The binder covers a stretch of strands on an acetate–CoA ligase family protein, together with nearby loops and helices, a surface that mixes nonpolar and charged side chains. It is a 76-residue minibinder. All structures and outcomes here are computed rather than measured, with each mutation's effect inferred from the modelled interface.

Target: MRVLAEKEAEELLEKGGFNVVQRSFCFSRYGLRKSIKKIGFPFVLKAYGRNLFSKSKVEGVKSDVKTYTEALLEFKNLKKIKGSRGVLVQRKIKGKEFFVGLKRDSKSKFTVSFGFFVLNPKGEKEVVLRIFPAVKKKVKEIIKEANKHEKLSKKEKKSLEDFILEFFAFINKNKKISEIIADPLIVDGKNATVTGAKVVFG

Starting binder: MRSRERRVIVRISNLGKKDEKLRNRVIRQIRRLRRRIARARDAREFRRLLYPLFDVLIDFAERNPDVEVSARIRIR

A model of the two together, with the target as the first chain:
Amino acid sequence: MRVLAEKEAEELLEKGGFNVVQRSFCFSRYGLRKSIKKIGFPFVLKAYGRNLFSKSKVEGVKSDVKTYTEALLEFKNLKKIKGSRGVLVQRKIKGKEFFVGLKRDSKSKFTVSFGFFVLNPKGEKEVVLRIFPAVKKKVKEIIKEANKHEKLSKKEKKSLEDFILEFFAFINKNKKISEIIADPLIVDGKNATVTGAKVVFG
Amino acid sequence: MRSRERRVIVRISNLGKKDEKLRNRVIRQIRRLRRRIARARDAREFRRLLYPLFDVLIDFAERNPDVEVSARIRIR
Repeated sequence: MRVLAEKEAEELLEKGGFNVVQRSFCFSRYGLRKSIKKIGFPFVLKAYGRNLFSKSKVEGVKSDVKTYTEALLEFKNLKKIKGSRGVLVQRKIKGKEFFVGLKRDSKSKFTVSFGFFVLNPKGEKEVVLRIFPAVKKKVKEIIKEANKHEKLSKKEKKSLEDFILEFFAFINKNKKISEIIADPLIVDGKNATVTGAKVVFG
Repeated sequence: MRSRERRVIVRISNLGKKDEKLRNRVIRQIRRLRRRIARARDAREFRRLLYPLFDVLIDFAERNPDVEVSARIRIR
């Protein structure tokens, strides 16, 4: 079993035809300045390294960076993380956030995990995670449920549905991949953009 | 002073009767994580605990392919 570094996972999905957020890799302060100029504010900084796993995702990510001074501080902190080989500067984009995961079992069947936000009666934000066998009828039902809470446009519902179907096709064509995750997947109009990824082989 | 507590609700549907030992073990893991999530003091601690909970739920659903699992987790 081999978990790709997030940069490698994002590159694999991008080559697979998925929209992946604009991002730039850097190792030095000069490289950071160039990446910020290319990406623009606001952005997300992430530690990069072969041994950085998705379970340490919160510790290796600094969201919503708005100034160069802030970026320098966070860059230094991210490079100190064990196994870090550099920093990924990632465009911050707006939209509705989802979790989409597919996991293959030993019989080549798939389990889907799908996450979305709701507001409870007190106005508090909650995450709902649904985990079910991979059946296209269930995908439509889950999107309909999410729409009750996220208020998706027609274009956004189609974007999300198309993304999930393409995710199925991709993992099905790549037999060595056991798990793929888009988290967050950000949907805005006709765009469904991967802004965080996990890919597992074996 | 504790007016709001994080809430984790997990629902498991279509579970067969034959797998009760596995079910009980998974429920214990979920209850342990729920208690830690409920006591999380800030968003960083909460998010760190969220991913292990997802891993447990996904692993359970994989071993029980006809089972539907859902969780609802309050975010600050």

Each mutant is compared with the parent, the best design so far. Mutations always refer to the binder.

What does V69→E/S70→A do in the binder's second strand? Computed binding goes down. Neither the starting design nor this mutant is placed reliably on the target, so there are no contacts to explain the drop.

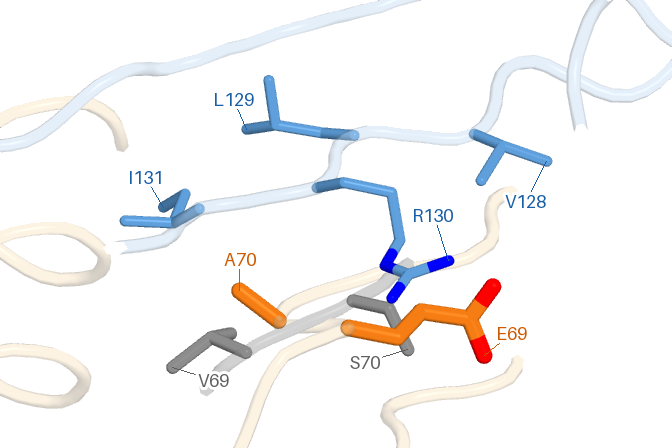
V69→E/S70→A near target V128, L129, R130 and I131, with old side chains gray, new ones orange and target residues blue. Each close-up shows one of several predicted models, with close polar atoms joined by dashes; only those that persist from model to model count as bonds in the text.

What about V69→I alone? Computed binding rises sharply, and this mutant becomes the parent. The binder now has a defined position, with I69 hydrogen-bonding backbone to backbone with target I131 and resting against its side chain. Isoleucine keeps valine's strand-friendly branching, and its extra carbon may improve the nonpolar fit.

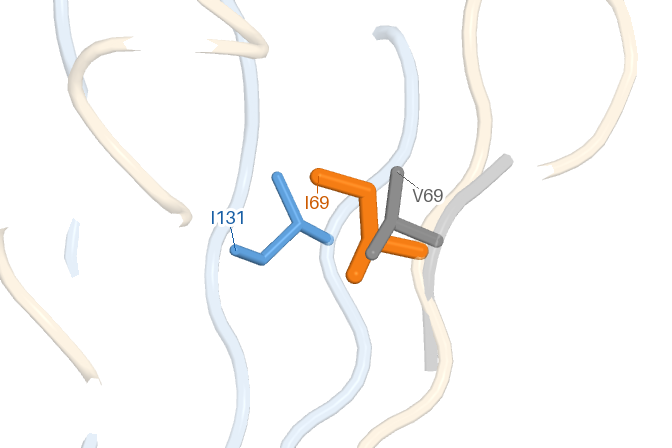
V69→I beside target I131.

How does A71→D fare, further along that strand? It is predicted to destabilize the complex severely. Binder A71 made a backbone hydrogen bond with target L129, whereas the mutant has no dependable placement. Aspartate is a poor strand former, and its charge probably sits badly near leucine.

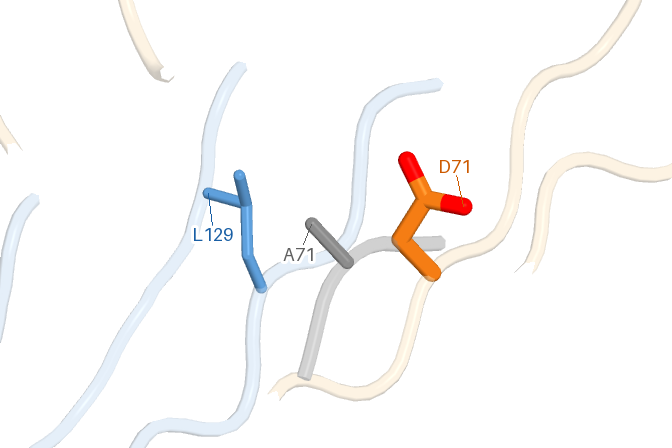
A71→D beside target L129.

What follows from R48→S/Y51→L in the second helix? Computed binding falls. Binder R48 formed a salt bridge with target E59, while Y51 lay against target K57 and hydrogen-bonded to D183. The shorter replacements only graze the target, and new contacts elsewhere, including a salt bridge from binder D55 to target K198, apparently do not compensate.

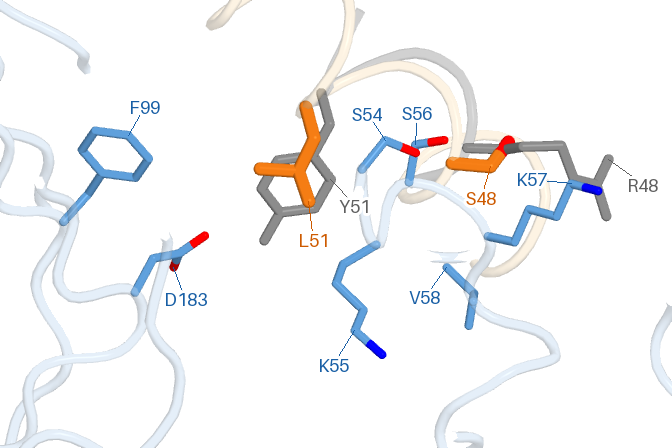
R48→S/Y51→L with target S54 to V58, F99 and D183.

How does the complex respond to P65→I/I69→M? Computed binding plunges, and the binder's position becomes uncertain. In the parent, loop residue P65 rests on target D105 and K107, and I69 pairs with target I131. Losing proline's rigidity or isoleucine's branching could be responsible.

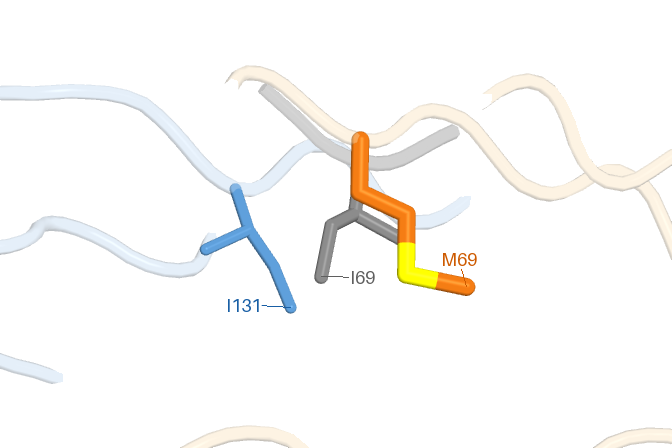
I69→M beside target I131.

What happens with L57→T in the second helix? The complex is predicted to be much less stable, with no reliable docking. Binder L57 only brushed target L129 and I131, so direct contacts explain little. Leucine may support the binder's own fold better than a small, polar threonine.

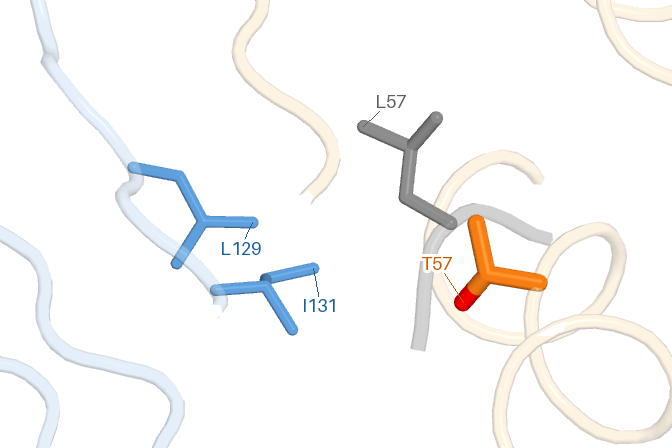
L57→T near target L129 and I131, with the mutant laid onto the parent's pose.

Where does I58→Q/S70→M lead? To a steep fall in computed binding, with no settled arrangement. Binder I58 nestled against target F99 and S113, and S70 hydrogen-bonded to target R130. Glutamine brings a polar group to a largely nonpolar spot and methionine lacks serine's hydroxyl, so either could hurt.

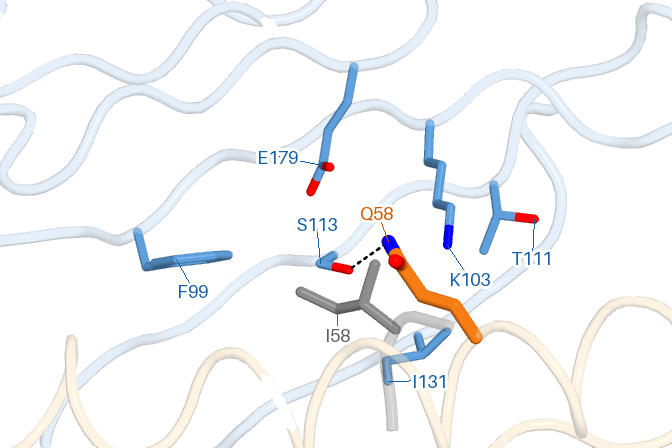
I58→Q among target F99, K103, T111, S113, I131 and E179.

What is the effect of R48→M by itself? It is predicted to destabilize the complex. Methionine lies against target K57 and V61 but gives up the salt bridge to target E59, suggesting that positive charge is useful here. Contacts also shift elsewhere, so that bridge may not be the whole explanation.

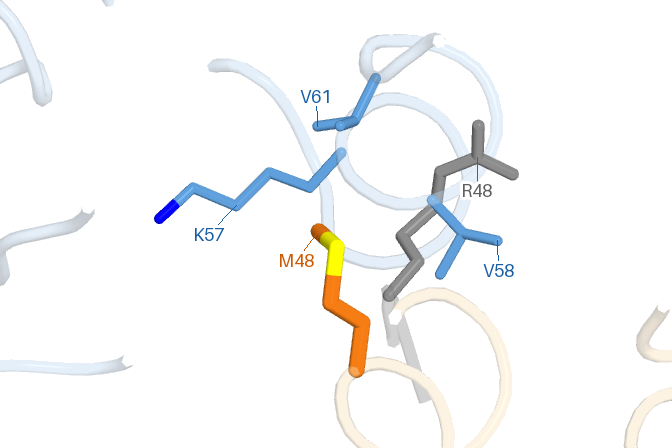
R48→M near target K57, V58 and V61, with the parent laid onto the mutant's pose.

What comes of V67→Y/I73→H? Computed binding drops heavily, leaving the docking unresolved. Binder V67, in the loop, lightly touched target I131, F132 and P133, while I73 shared a backbone hydrogen bond with target V127. Tyrosine may be too bulky, or histidine may suit the paired strand poorly.

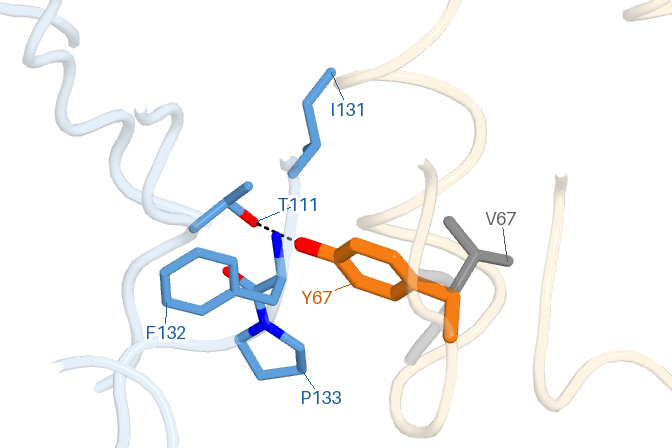
V67→Y near target T111, I131, F132 and P133.

How about R44→K/L50→Q in the second helix? Computed binding goes up, and both mutations are carried forward. Binder R44 sat near the like-charged target K62, whereas K44 leans on target V58. Binder Q50 reaches target V127, where leucine had no consistent contact. Either change may account for the gain, which comes despite losing the hydrogen bond from binder Y51 to target D183.

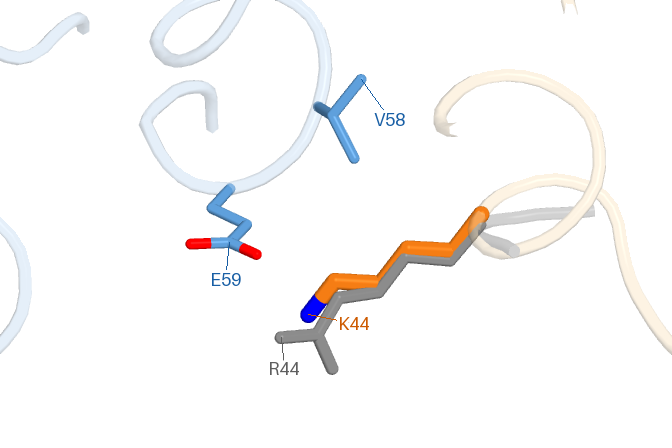
R44→K near target V58 and E59.

What does P65→L do to the loop? It is predicted to destabilize the complex greatly. Leucine still touches target D105 but meets K109 instead of K107. Binder E62 loses its backbone hydrogen bond to target S106, and binder D66 its salt bridge to K107. Proline probably holds the loop in a shape that serves these neighbours.

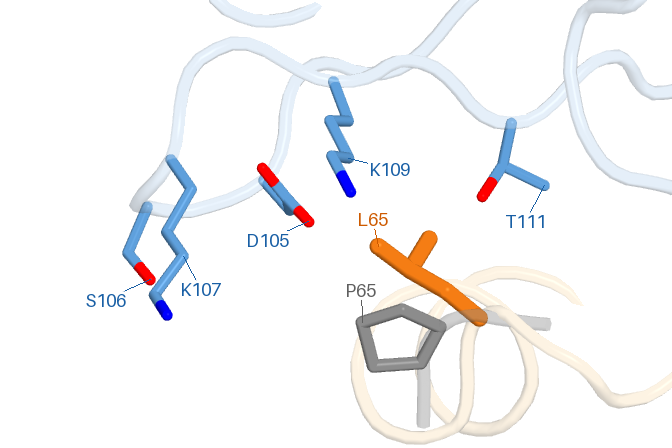
P65→L with target D105, S106, K107, K109 and T111.

And A61→Y/I75→N? Computed binding falls a long way, and no convincing placement remains. Binder A61 just reached target T111 and I131, where tyrosine may not fit. Binder I75 lay against target F117, K125 and E126 and hydrogen-bonded to the K125 backbone; asparagine offers less nonpolar surface there.

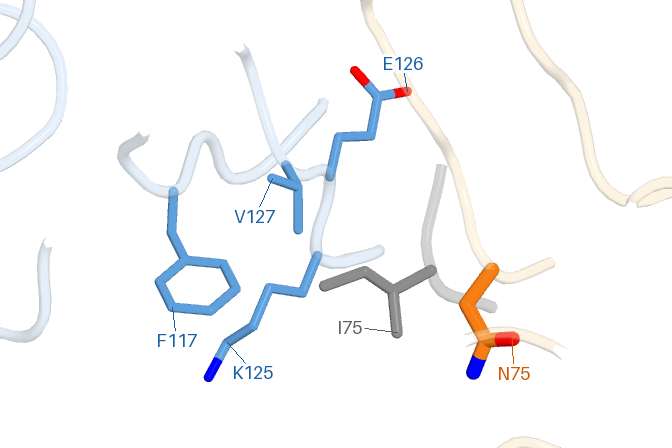
I75→N among target F117, K125, E126 and V127.

What results from K17→P/E62→A? The pair is predicted to stabilize the complex, and both join the parent. Binder loop position 17 has no regular target contact before or after. A62 keeps glutamate's contact with target K103 and backbone bond to S106, while binder I58 now also reaches K103. Alanine may favor the helix, or proline may stiffen its loop; their effects cannot be separated.

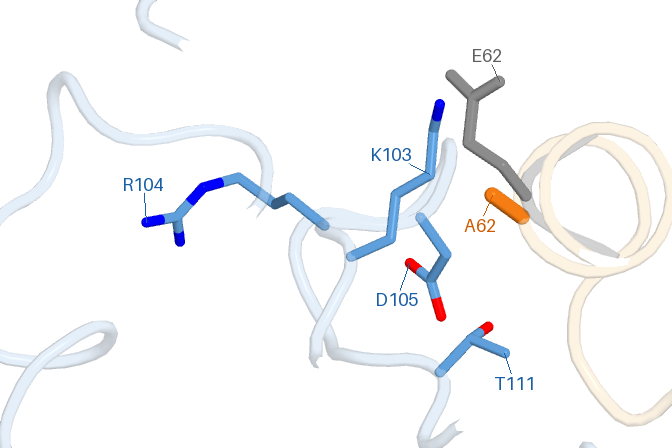
E62→A near target K103, R104, D105 and T111.

What does reversing a charge with R25→E do? Computed binding is essentially unchanged, and the parent is kept. Neither side chain at this position in the first helix consistently touches the target, which probably explains the indifference.

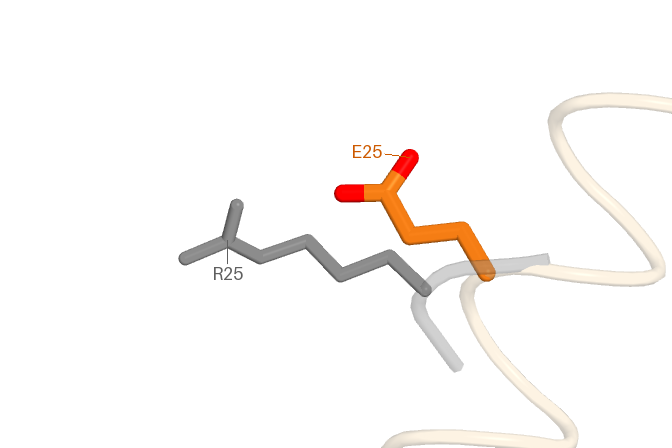
R25→E, with no target residue close enough to be drawn.

How does R48→F/S70→V compare? Computed binding declines. Binder R48 only skims target V58 and E59 in this parent, and phenylalanine settles against V58. Valine at 70 still touches target R130 but loses serine's hydrogen bond. That loss or the missing charge at 48 may outweigh the added nonpolar contact.

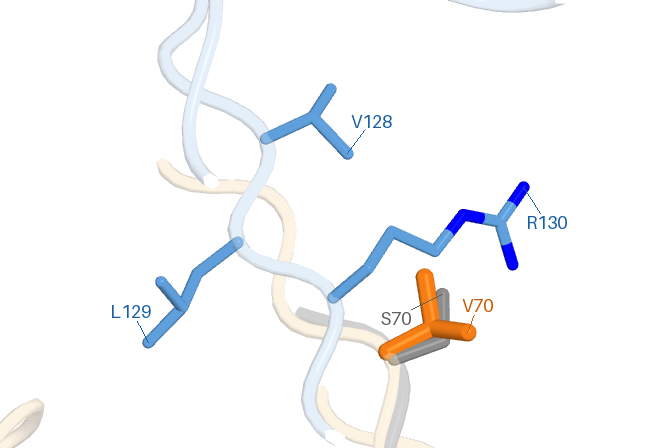
S70→V beside target V128, L129 and R130.

What is the result of L57→A/A61→K? A large predicted destabilization, with the binder no longer clearly located. Binder L57 grazed target I131, and A61 sat snugly against it. Alanine at 57 may leave a cavity, while lysine at 61 puts a long, charged side chain at a nonpolar contact.

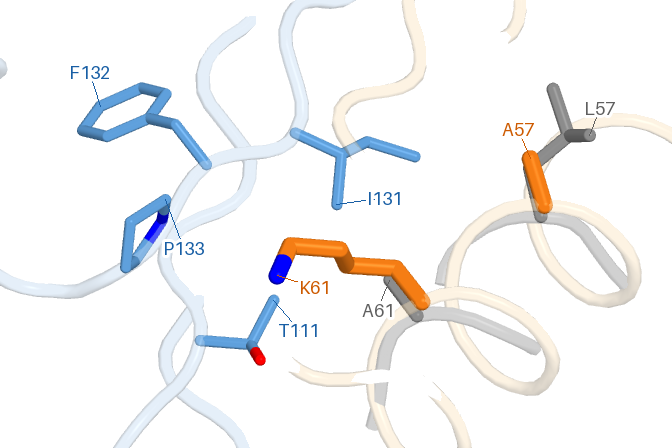
L57→A/A61→K near target T111, I131, F132 and P133.

What happens on making F54→V/E68→R? Computed binding goes far down, and the docking becomes unreliable. Binder F54 spanned target F99, V127 and L129, a patch that valine is probably too small to cover. Binder E68 rested on target F132 and formed a salt bridge with K138, which arginine would be expected to repel.

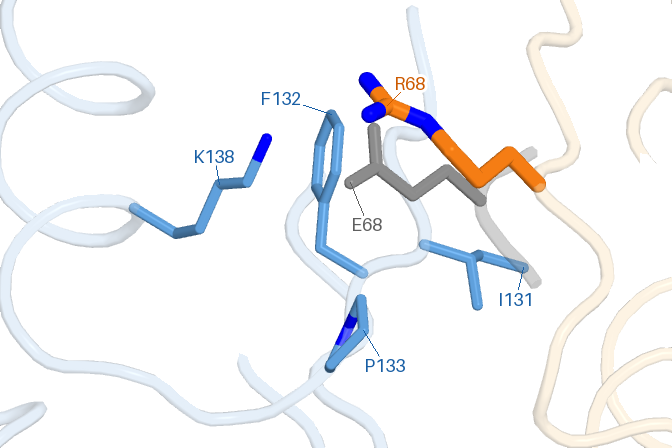
E68→R near target I131, F132, P133 and K138.

And what of K44→V/A62→D? This pair is predicted to destabilize the complex strongly. Valine barely reaches target V58, on which binder K44 rested. D62 still touches target K103 but loses the backbone bond to S106. Since glutamate kept that bond, negative charge alone is an unlikely cause; aspartate's weaker helix preference may matter, as may the shortened side chain at 44.

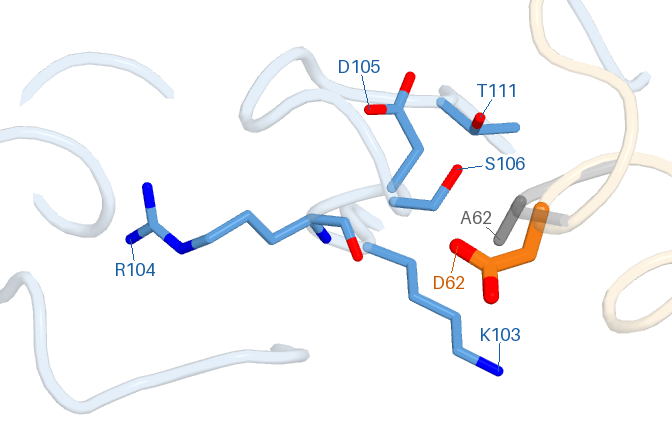
A62→D near target K103, R104, D105, S106 and T111.

The best design overall carries K17→P/R44→K/L50→Q/E62→A/V69→I. Its computed binding is far above that of the start, and its interface is modelled with confidence.

Final binder: MRSRERRVIVRISNLGPKDEKLRNRVIRQIRRLRRRIARARDAKEFRRLQYPLFDVLIDFAARNPDVEISARIRIR

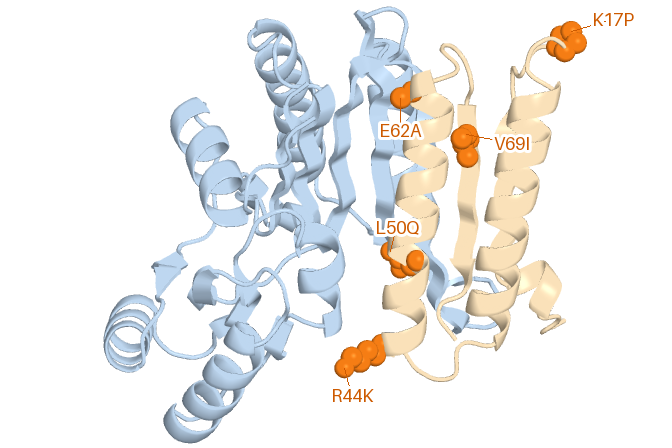
The final complex, with the target pale blue, the binder pale orange and side chains that differ from the start as orange spheres.

The predictions favor a binder that pairs a strand with the target, joining the backbones of binder I69, A71, I73 and I75 to target I131, L129, V127 and K125. Isoleucine at 69 has the clearest support, having produced a large predicted gain alone. Alongside the strand, they favor nonpolar helix side chains: aromatic F54 and branched I58 against target F99, small A61 against target I131, and leucine at 57. Proline at 65 appears to shape the connecting loop.

Polar contacts complete the modelled interface, with binder D59 meeting target K103, E68 meeting K138, S70 meeting R130 and R72 meeting E126. Binder K44 and Y51 rest against target V58, and arginine is preferred at 48.

The predictions argue against aspartate at 71, threonine at 57, methionine at 48 and leucine at 65, each unfavorable alone. With less certainty, because these mutations came in pairs, they also discourage bulk at 61, a smaller side chain at 54, polar groups at 58 and 75, aspartate at 62, positive charge at 68 and loss of the hydroxyl at 70.